# Fitting a helical minibinder to a site made of loops

A surface rich in glycine, serine and threonine gives a binder little to grip. Much of what it offers is backbone and small hydroxyl groups, which already hydrogen-bond well with water, and any arginines and lysines among them bring both a positive tip and a greasy stem. That was the problem posed by a largely loop-built site on a DUF4325 domain-containing protein from Pasteurellaceae.

The target sequence: MTILYVKDFSTTPGARYRHLGKASGEEFRDDVLVPEFEKNKNLIVNLDGVRGYGSSFLDEAFAGLVRLNKFSEDEIKTLVSNIQSTNQSWITELTGYVNDALSAEGSEGK

The starting minibinder, 80 residues long: SLEIEVVRMVKKLSRDEAHLYLKYLIDEKGELDTLISVFYKYGNPNSPNYLALKTFIEEVEEPDEEEIAWFIEMLIDVLN

Each design below was made from the best one so far, called the parent, and compared with it. All structures, and all gains, losses and ties, were computed rather than measured. Changes always refer to the binder.

## 1. E66R

Glu66, in a binder loop, hydrogen-bonded to the target's Ser10 and Thr12 and rested against its Lys22 and Ala23. The E66R mutant was predicted to bind less avidly than the parent. Arginine stayed against Lys22 and Ala23 but lost the hydrogen bonds, and a positive charge beside a lysine probably made a poor substitute.

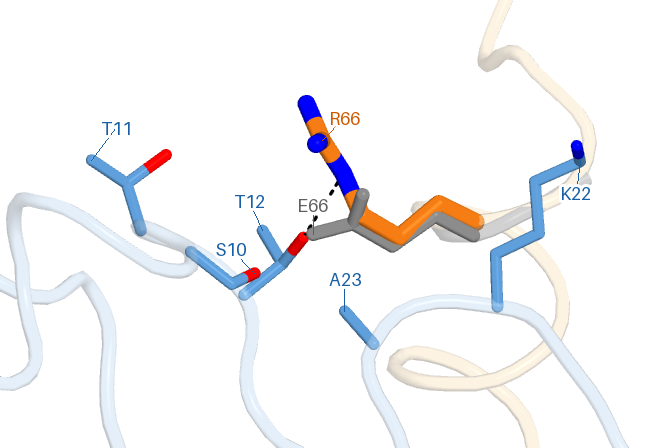
E66R beside target Ser10, Thr12, Lys22 and Ala23, with the old side chain in gray, the new one in orange and target residues in blue. Here and below, any dashes link polar atoms that lie close in one sampled model; the text goes by what most predictions agree on, which may be fewer bonds.

## 2. F56D

Phe56, on the binder's fourth helix, lay against target Arg51. The predicted effect of F56D was strongly affinity-reducing. Asp56 formed a salt bridge with Arg51, as did binder Glu67, while binder Glu59 lost its own. An exposed ion pair competes with water, and here it apparently could not replace a broad ring against the arginine.

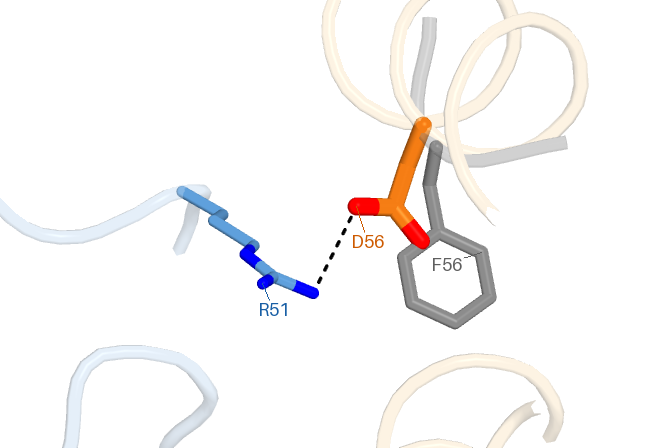
F56D next to the target's Arg51.

## 3. A69D+D77S

On the binder's fifth helix, Ala69 grazed target Ala15, Leu20 and Gly21, while Asp77 hydrogen-bonded to target Ser55. When A69D+D77S was evaluated, the computed call was strongly unfavorable. Asp69 reached Gly21 and the backbone of target Lys22, but Ser77 made no lasting contact. Losing the bond to Ser55 was a plausible cause, though neither change was tried alone.

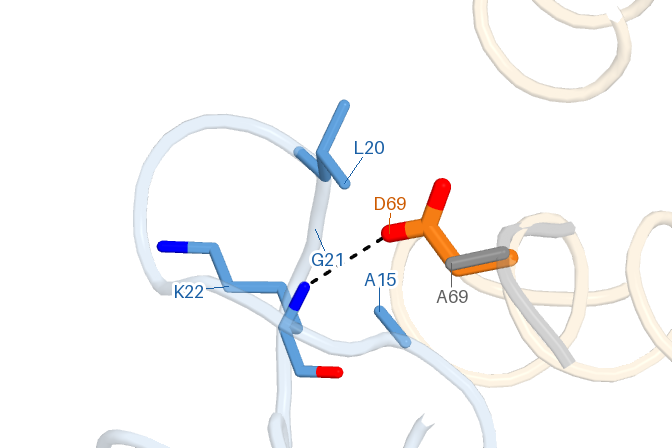
A69D among target Ala15, Leu20, Gly21 and Lys22.

## 4. N49V+F56L+E67L

Binder Asn49, on helix 4, and Glu67, on helix 5, only brushed target Tyr53 and Thr12 respectively, while Phe56 leaned on target Arg51. The triple mutant was expected to bind far less avidly than the parent. Leu56 still met Arg51 and Leu67 settled against Thr12, but Val49 found no steady partner. The contacts did not explain so large a drop, although the missing ring at 56 may have contributed.

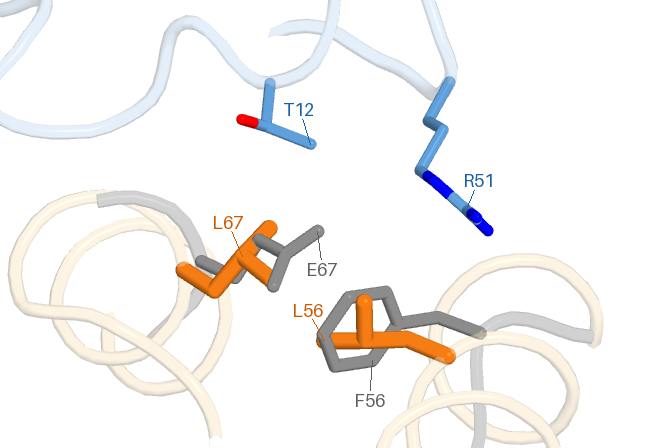
F56L and E67L with target Arg51 and Thr12.

## 5. A52G+F56Y+E66Y

Binder Ala52, on helix 4, skimmed target Arg51, Phe56 pressed against it, and Glu66 bonded to target Ser10 and Thr12. The combination was predicted to be affinity-enhancing, and it became the parent.

Tyr56 kept a ring against Arg51. Tyr66 lay along target Lys22 and gave up the glutamate's hydrogen bonds, using its own backbone to bond to Thr12. Binder Glu65 also met Lys22, and binder His19 bonded to the backbone of target Leu20. Aromatic faces may suit the long arginine and lysine side chains, but no single change could be credited.

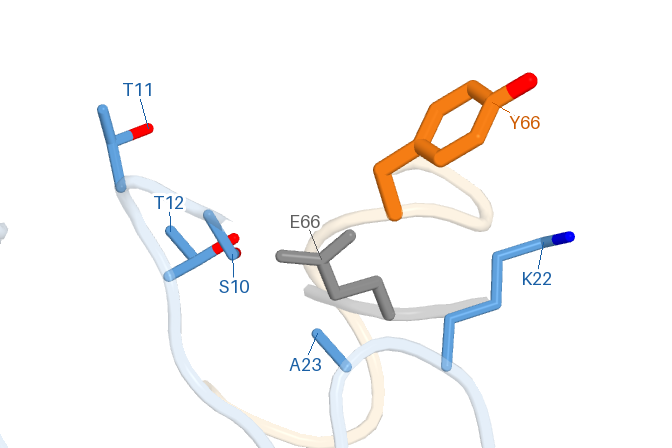
E66Y near target Ser10, Thr12, Lys22 and Ala23.

## 6. E65R+D77E

The binder's loop residue Glu65 touched target Lys22, and Asp77 bonded to both the backbone and side chain of target Ser55. The modelled verdict on E65R+D77E was unfavorable. Arg65 and its neighbor Tyr66 both lost hold of Lys22. Glu77 kept the Ser55 bonds but came close to target Glu93. Either change could have introduced repulsion between like charges.

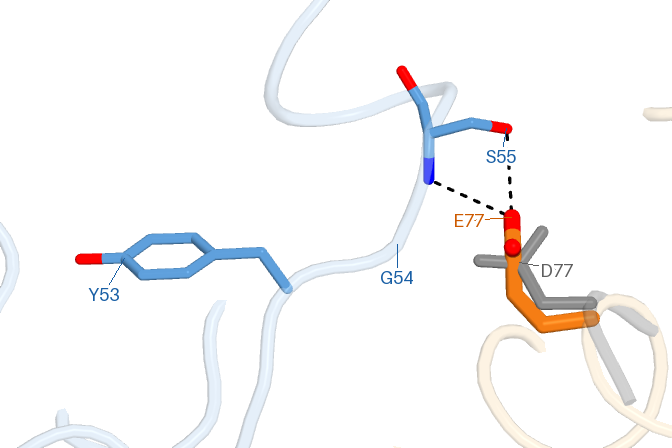
D77E beside target Tyr53, Gly54 and Ser55.

## 7. N49K+Y66E

In this parent, binder Asn49 hydrogen-bonded to the backbone of target Tyr53, and Tyr66 contacted target Thr12 and Lys22. The N49K+Y66E mutant was predicted to bind about as well as the parent, and it was not kept. Lys49 preserved the backbone bond and added a hydrogen bond to target Ser55 and a salt bridge to target Glu93. Glu66 recovered its original contacts. A gain at one position may have offset a loss at the other.

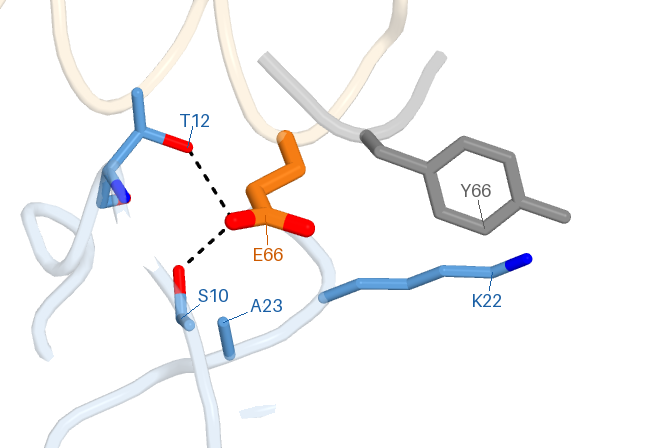
Y66E with target Ser10, Thr12, Lys22 and Ala23.

## 8. N49R

Binder Asn49, with its bond to the target's Tyr53 backbone, was next changed on its own. N49R came out as affinity-enhancing in the prediction and was carried forward. Arginine kept that bond, lay across target Gly54 and Ser55, and formed a salt bridge with target Glu93. Its greater size, its charge or both could have helped.

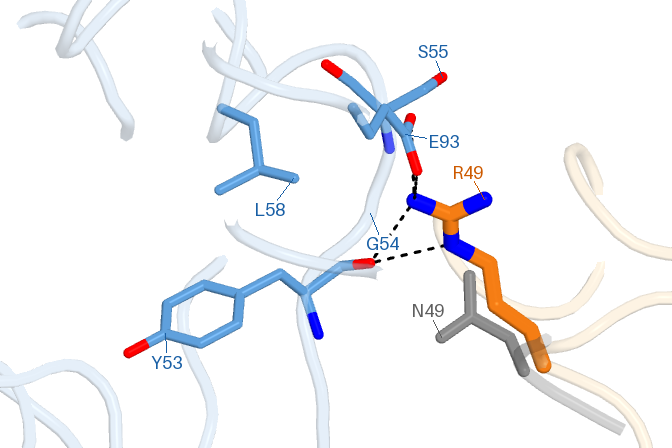
N49R near target Tyr53, Gly54, Ser55 and Glu93.

## 9. R49H

The binder's new Arg49 spanned target Tyr53, Gly54, Ser55 and Glu93. R49H was assessed for its effect on binding, and the computed call was unfavorable. Histidine retained only the bond to the Tyr53 backbone. Being shorter and mostly uncharged, it probably gave up the arginine's reach without offering enough in return.

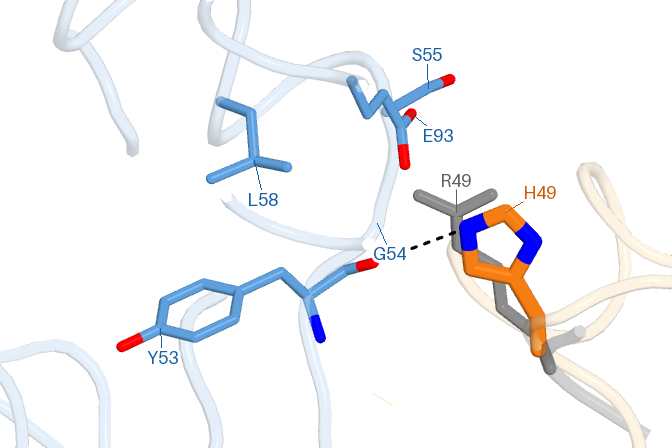
R49H near target Tyr53, Gly54, Ser55 and Glu93.

## 10. R15M+L20F

On the binder's second helix, Arg15 hydrogen-bonded to target Ser55 and Ser56, and binder Leu20 touched the target's own Leu20. The double mutant was expected to bind much as the parent did, so the parent stayed. Both new side chains made only glancing contact. Meanwhile, binder Asp16 gained a salt bridge to target Arg16, and binder Glu73 a hydrogen bond to Ser56. Either these compensated or the original contacts had mattered little.

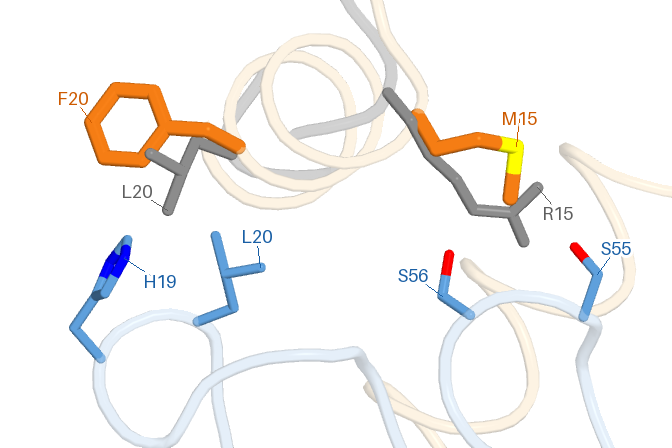
R15M and L20F with target His19, Leu20, Ser55 and Ser56.

## 11. R49W+G52A

Binder Arg49 reached from the target's Tyr53 backbone to its Glu93, while Gly52 had no stable contact. The prediction marked R49W+G52A as affinity-enhancing, and this design became the parent.

Trp49 kept the Tyr53 bond without the salt bridge, and the restored Ala52 grazed target Arg51. Elsewhere, binder Tyr66 and Glu67 regained target Thr12, and binder Glu73 bonded to target Ser56. A positive charge at 49 was evidently dispensable. The bulky indole may have improved the seating, or alanine may have steadied helix 4, but the local contacts alone did not explain the gain.

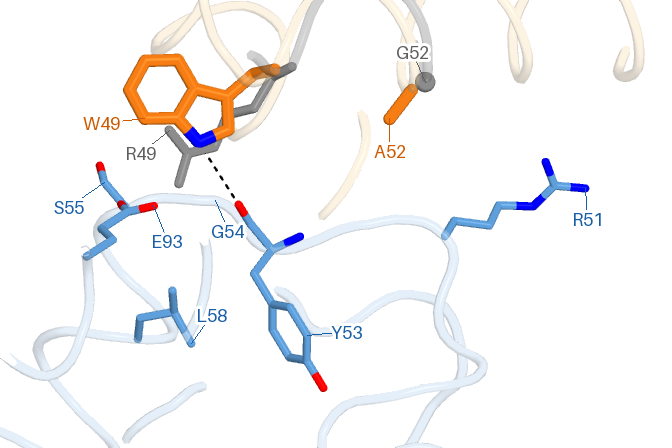
R49W and G52A around target Arg51, Tyr53, Ser55 and Glu93.

## 12. E59T+Y66F

Glu59, on binder helix 4, formed a salt bridge with target Arg51, and Tyr66 met target Thr12 and Lys22. For E59T+Y66F, the predicted effect on binding was unfavorable. Phe66 reproduced the tyrosine's contacts, whereas Thr59 hardly reached Arg51. That pointed to the lost salt bridge, without ruling out a role for the tyrosine hydroxyl.

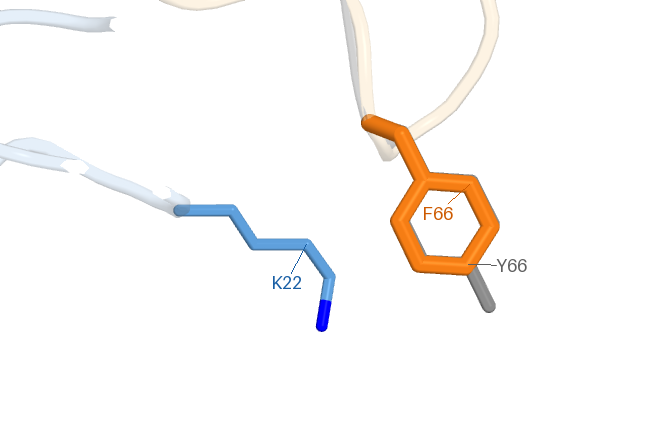
Y66F beside the target's Lys22.

## 13. E73N

Glu73, on binder helix 5, rested against target Ala15 and hydrogen-bonded to target Ser56. The E73N mutant was predicted to bind far less avidly than the parent. It could not be placed reliably on the target, so its contacts were unknown. The shorter, neutral asparagine may have been unable to span the gap to Ser56.

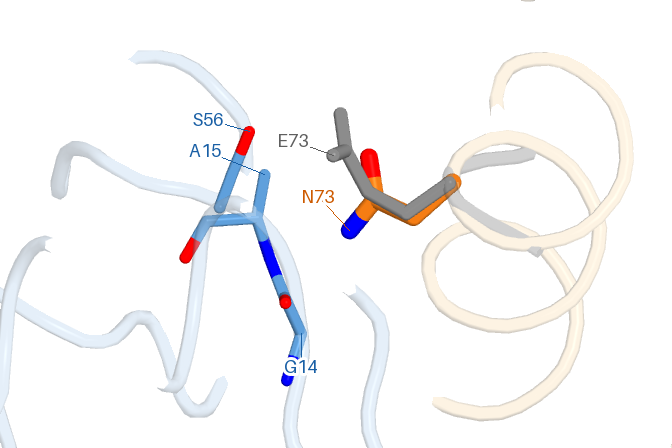
E73N laid onto the parent's pose, near target Gly14, Ala15 and Ser56.

## 14. W70L

Trp70, also on binder helix 5, nestled among target Thr12, Pro13 and Arg51 and hydrogen-bonded to the backbone of target Gly52. W70L was modelled as strongly affinity-reducing, and no trustworthy arrangement of the complex emerged. Leucine is hydrophobic, but it lacks the indole's flat surface and its hydrogen-bond donor, either of which may have been needed.

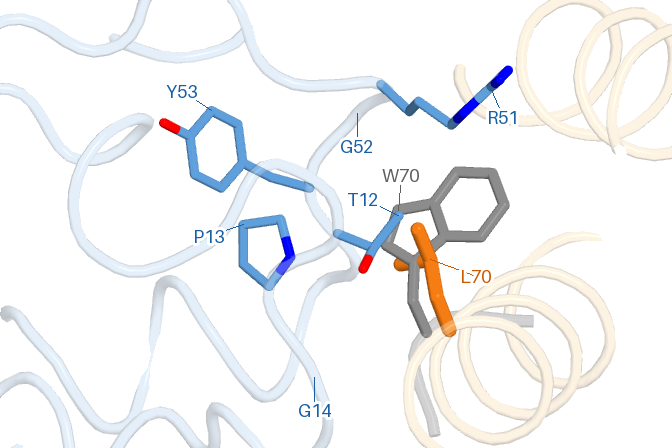
W70L overlaid on the parent's pose, among target Thr12, Pro13, Arg51 and Gly52.

## 15. W70Y

Tyrosine was the next replacement for binder Trp70, which linked the target's Thr12 and Pro13 to its Arg51 and Gly52. The computed call on W70Y was strongly unfavorable, with the binding geometry again uncertain. A ring and a donor were apparently not enough. The site probably favored the size of the indole and the particular placement of its NH.

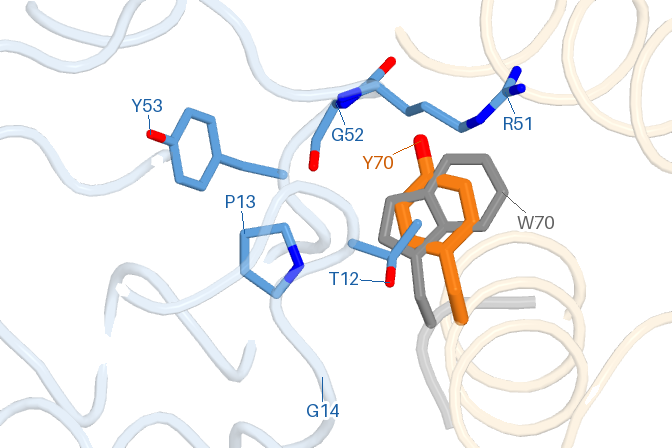
W70Y set into the parent's pose, with target Thr12, Pro13, Arg51 and Gly52.

## 16. L20V+A52G+Y66Q

Binder Leu20 touched target Leu20, Ala52 skimmed target Arg51, and Tyr66 contacted target Thr12 and Lys22. This mutant was expected to bind less avidly than the parent. Val20 largely withdrew from its partner, while Gly52 and Gln66 kept their predecessors' contacts. Less hydrophobic contact or a more flexible helix could have been responsible, but the effects could not be separated.

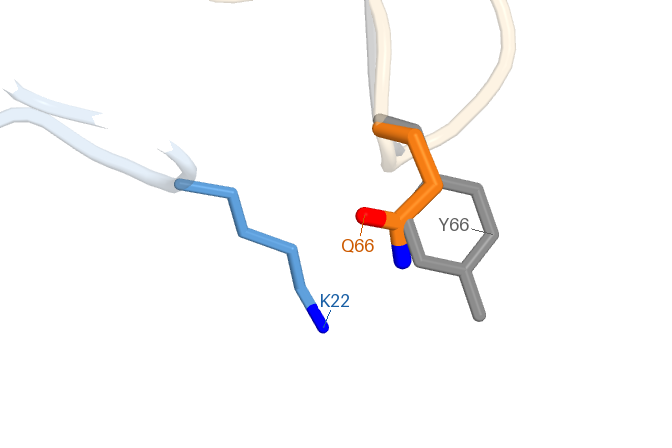
Y66Q alongside target Lys22.

## 17. E59R+E65R+Y66E

Binder Glu59 paired with target Arg51, while Glu65 and Tyr66 both lay against target Lys22. Together, the changes were predicted to be strongly affinity-reducing. Glu66 gained a salt bridge to Lys22, but neither new arginine held a steady contact. Positive side chains facing positive target residues likely cost more than the new pair returned.

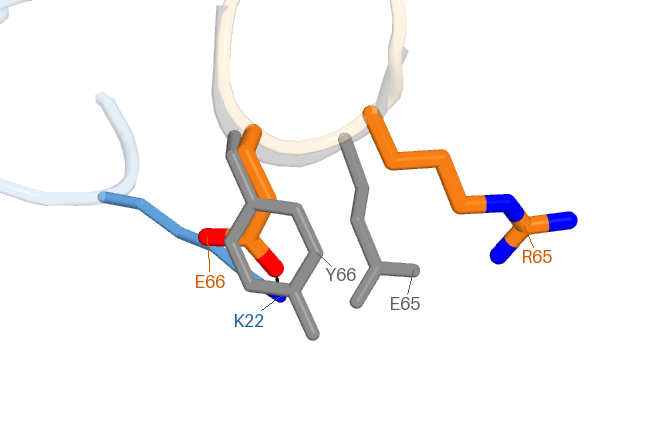
Y66E and E65R around target Lys22.

## 18. W70S+M74I

Binder Trp70 sat against target Thr12, Pro13 and Arg51 and bonded to Gly52. One helical turn away, Met74 lightly brushed target Tyr53 and Gly54. The modelled verdict on W70S+M74I was strongly unfavorable, and the complex had no dependable structure. Given the other replacements at 70, removing the indole was probably enough to explain this, leaving the effect of M74I unknown.

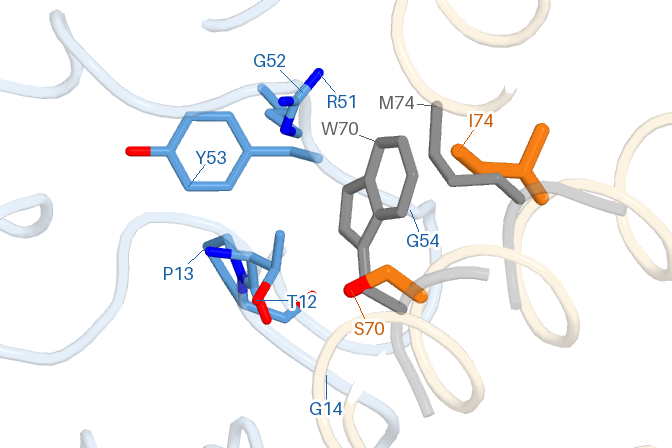
W70S and M74I superimposed on the parent's pose, near target Thr12, Pro13, Arg51, Gly52, Tyr53 and Gly54.

## What this target wants from a binder

The best overall was design 11, predicted to be far better than the start. It differed by N49W+F56Y+E66Y, since position 52 had returned to alanine.

Its sequence: SLEIEVVRMVKKLSRDEAHLYLKYLIDEKGELDTLISVFYKYGNPNSPWYLALKTYIEEVEEPDEYEIAWFIEMLIDVLN

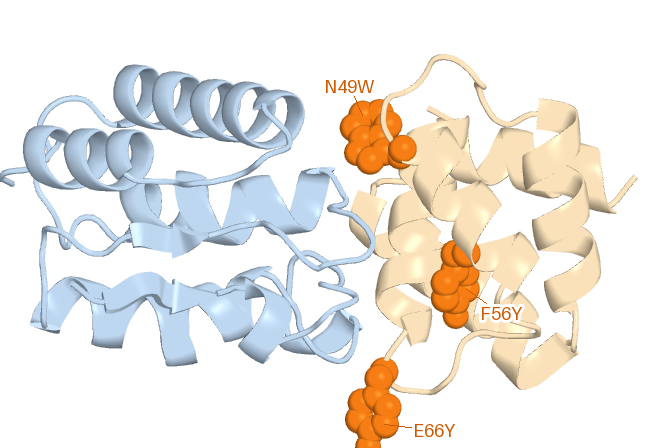
The whole final complex, with the target in pale blue, the binder in pale orange and the side chains that differ from the start as orange spheres.

In this confidently modelled interface, the clearest requirements lay on binder helix 5 and had been met from the beginning. The predictions favored tryptophan at 70, bridging the target loops around Pro13 and Gly52, and glutamate at 73, reaching target Ser56. They also leaned toward aspartate at 77 for target Ser55, though that position was only changed alongside others.

Around this core, they favored an aromatic ring at 56 and a glutamate at 59 for target Arg51, and Glu65 with Tyr66 for target Lys22, again mostly on the evidence of combined changes. Position 49 did best with a large side chain able to hydrogen-bond to the target's Tyr53 backbone: arginine, or tryptophan together with Ala52. Binder positions 15 and 20 tolerated methionine and phenylalanine as a pair.

The predictions argued against shrinking Trp70 or Glu73, removing the ring at 56, and placing arginines opposite the target's Lys22 or Arg51. Nor did they reliably reward an added salt bridge. On this site, they tended to favor broad side chains fitted against the loops, with hydrogen bonds to the exposed backbone and serines.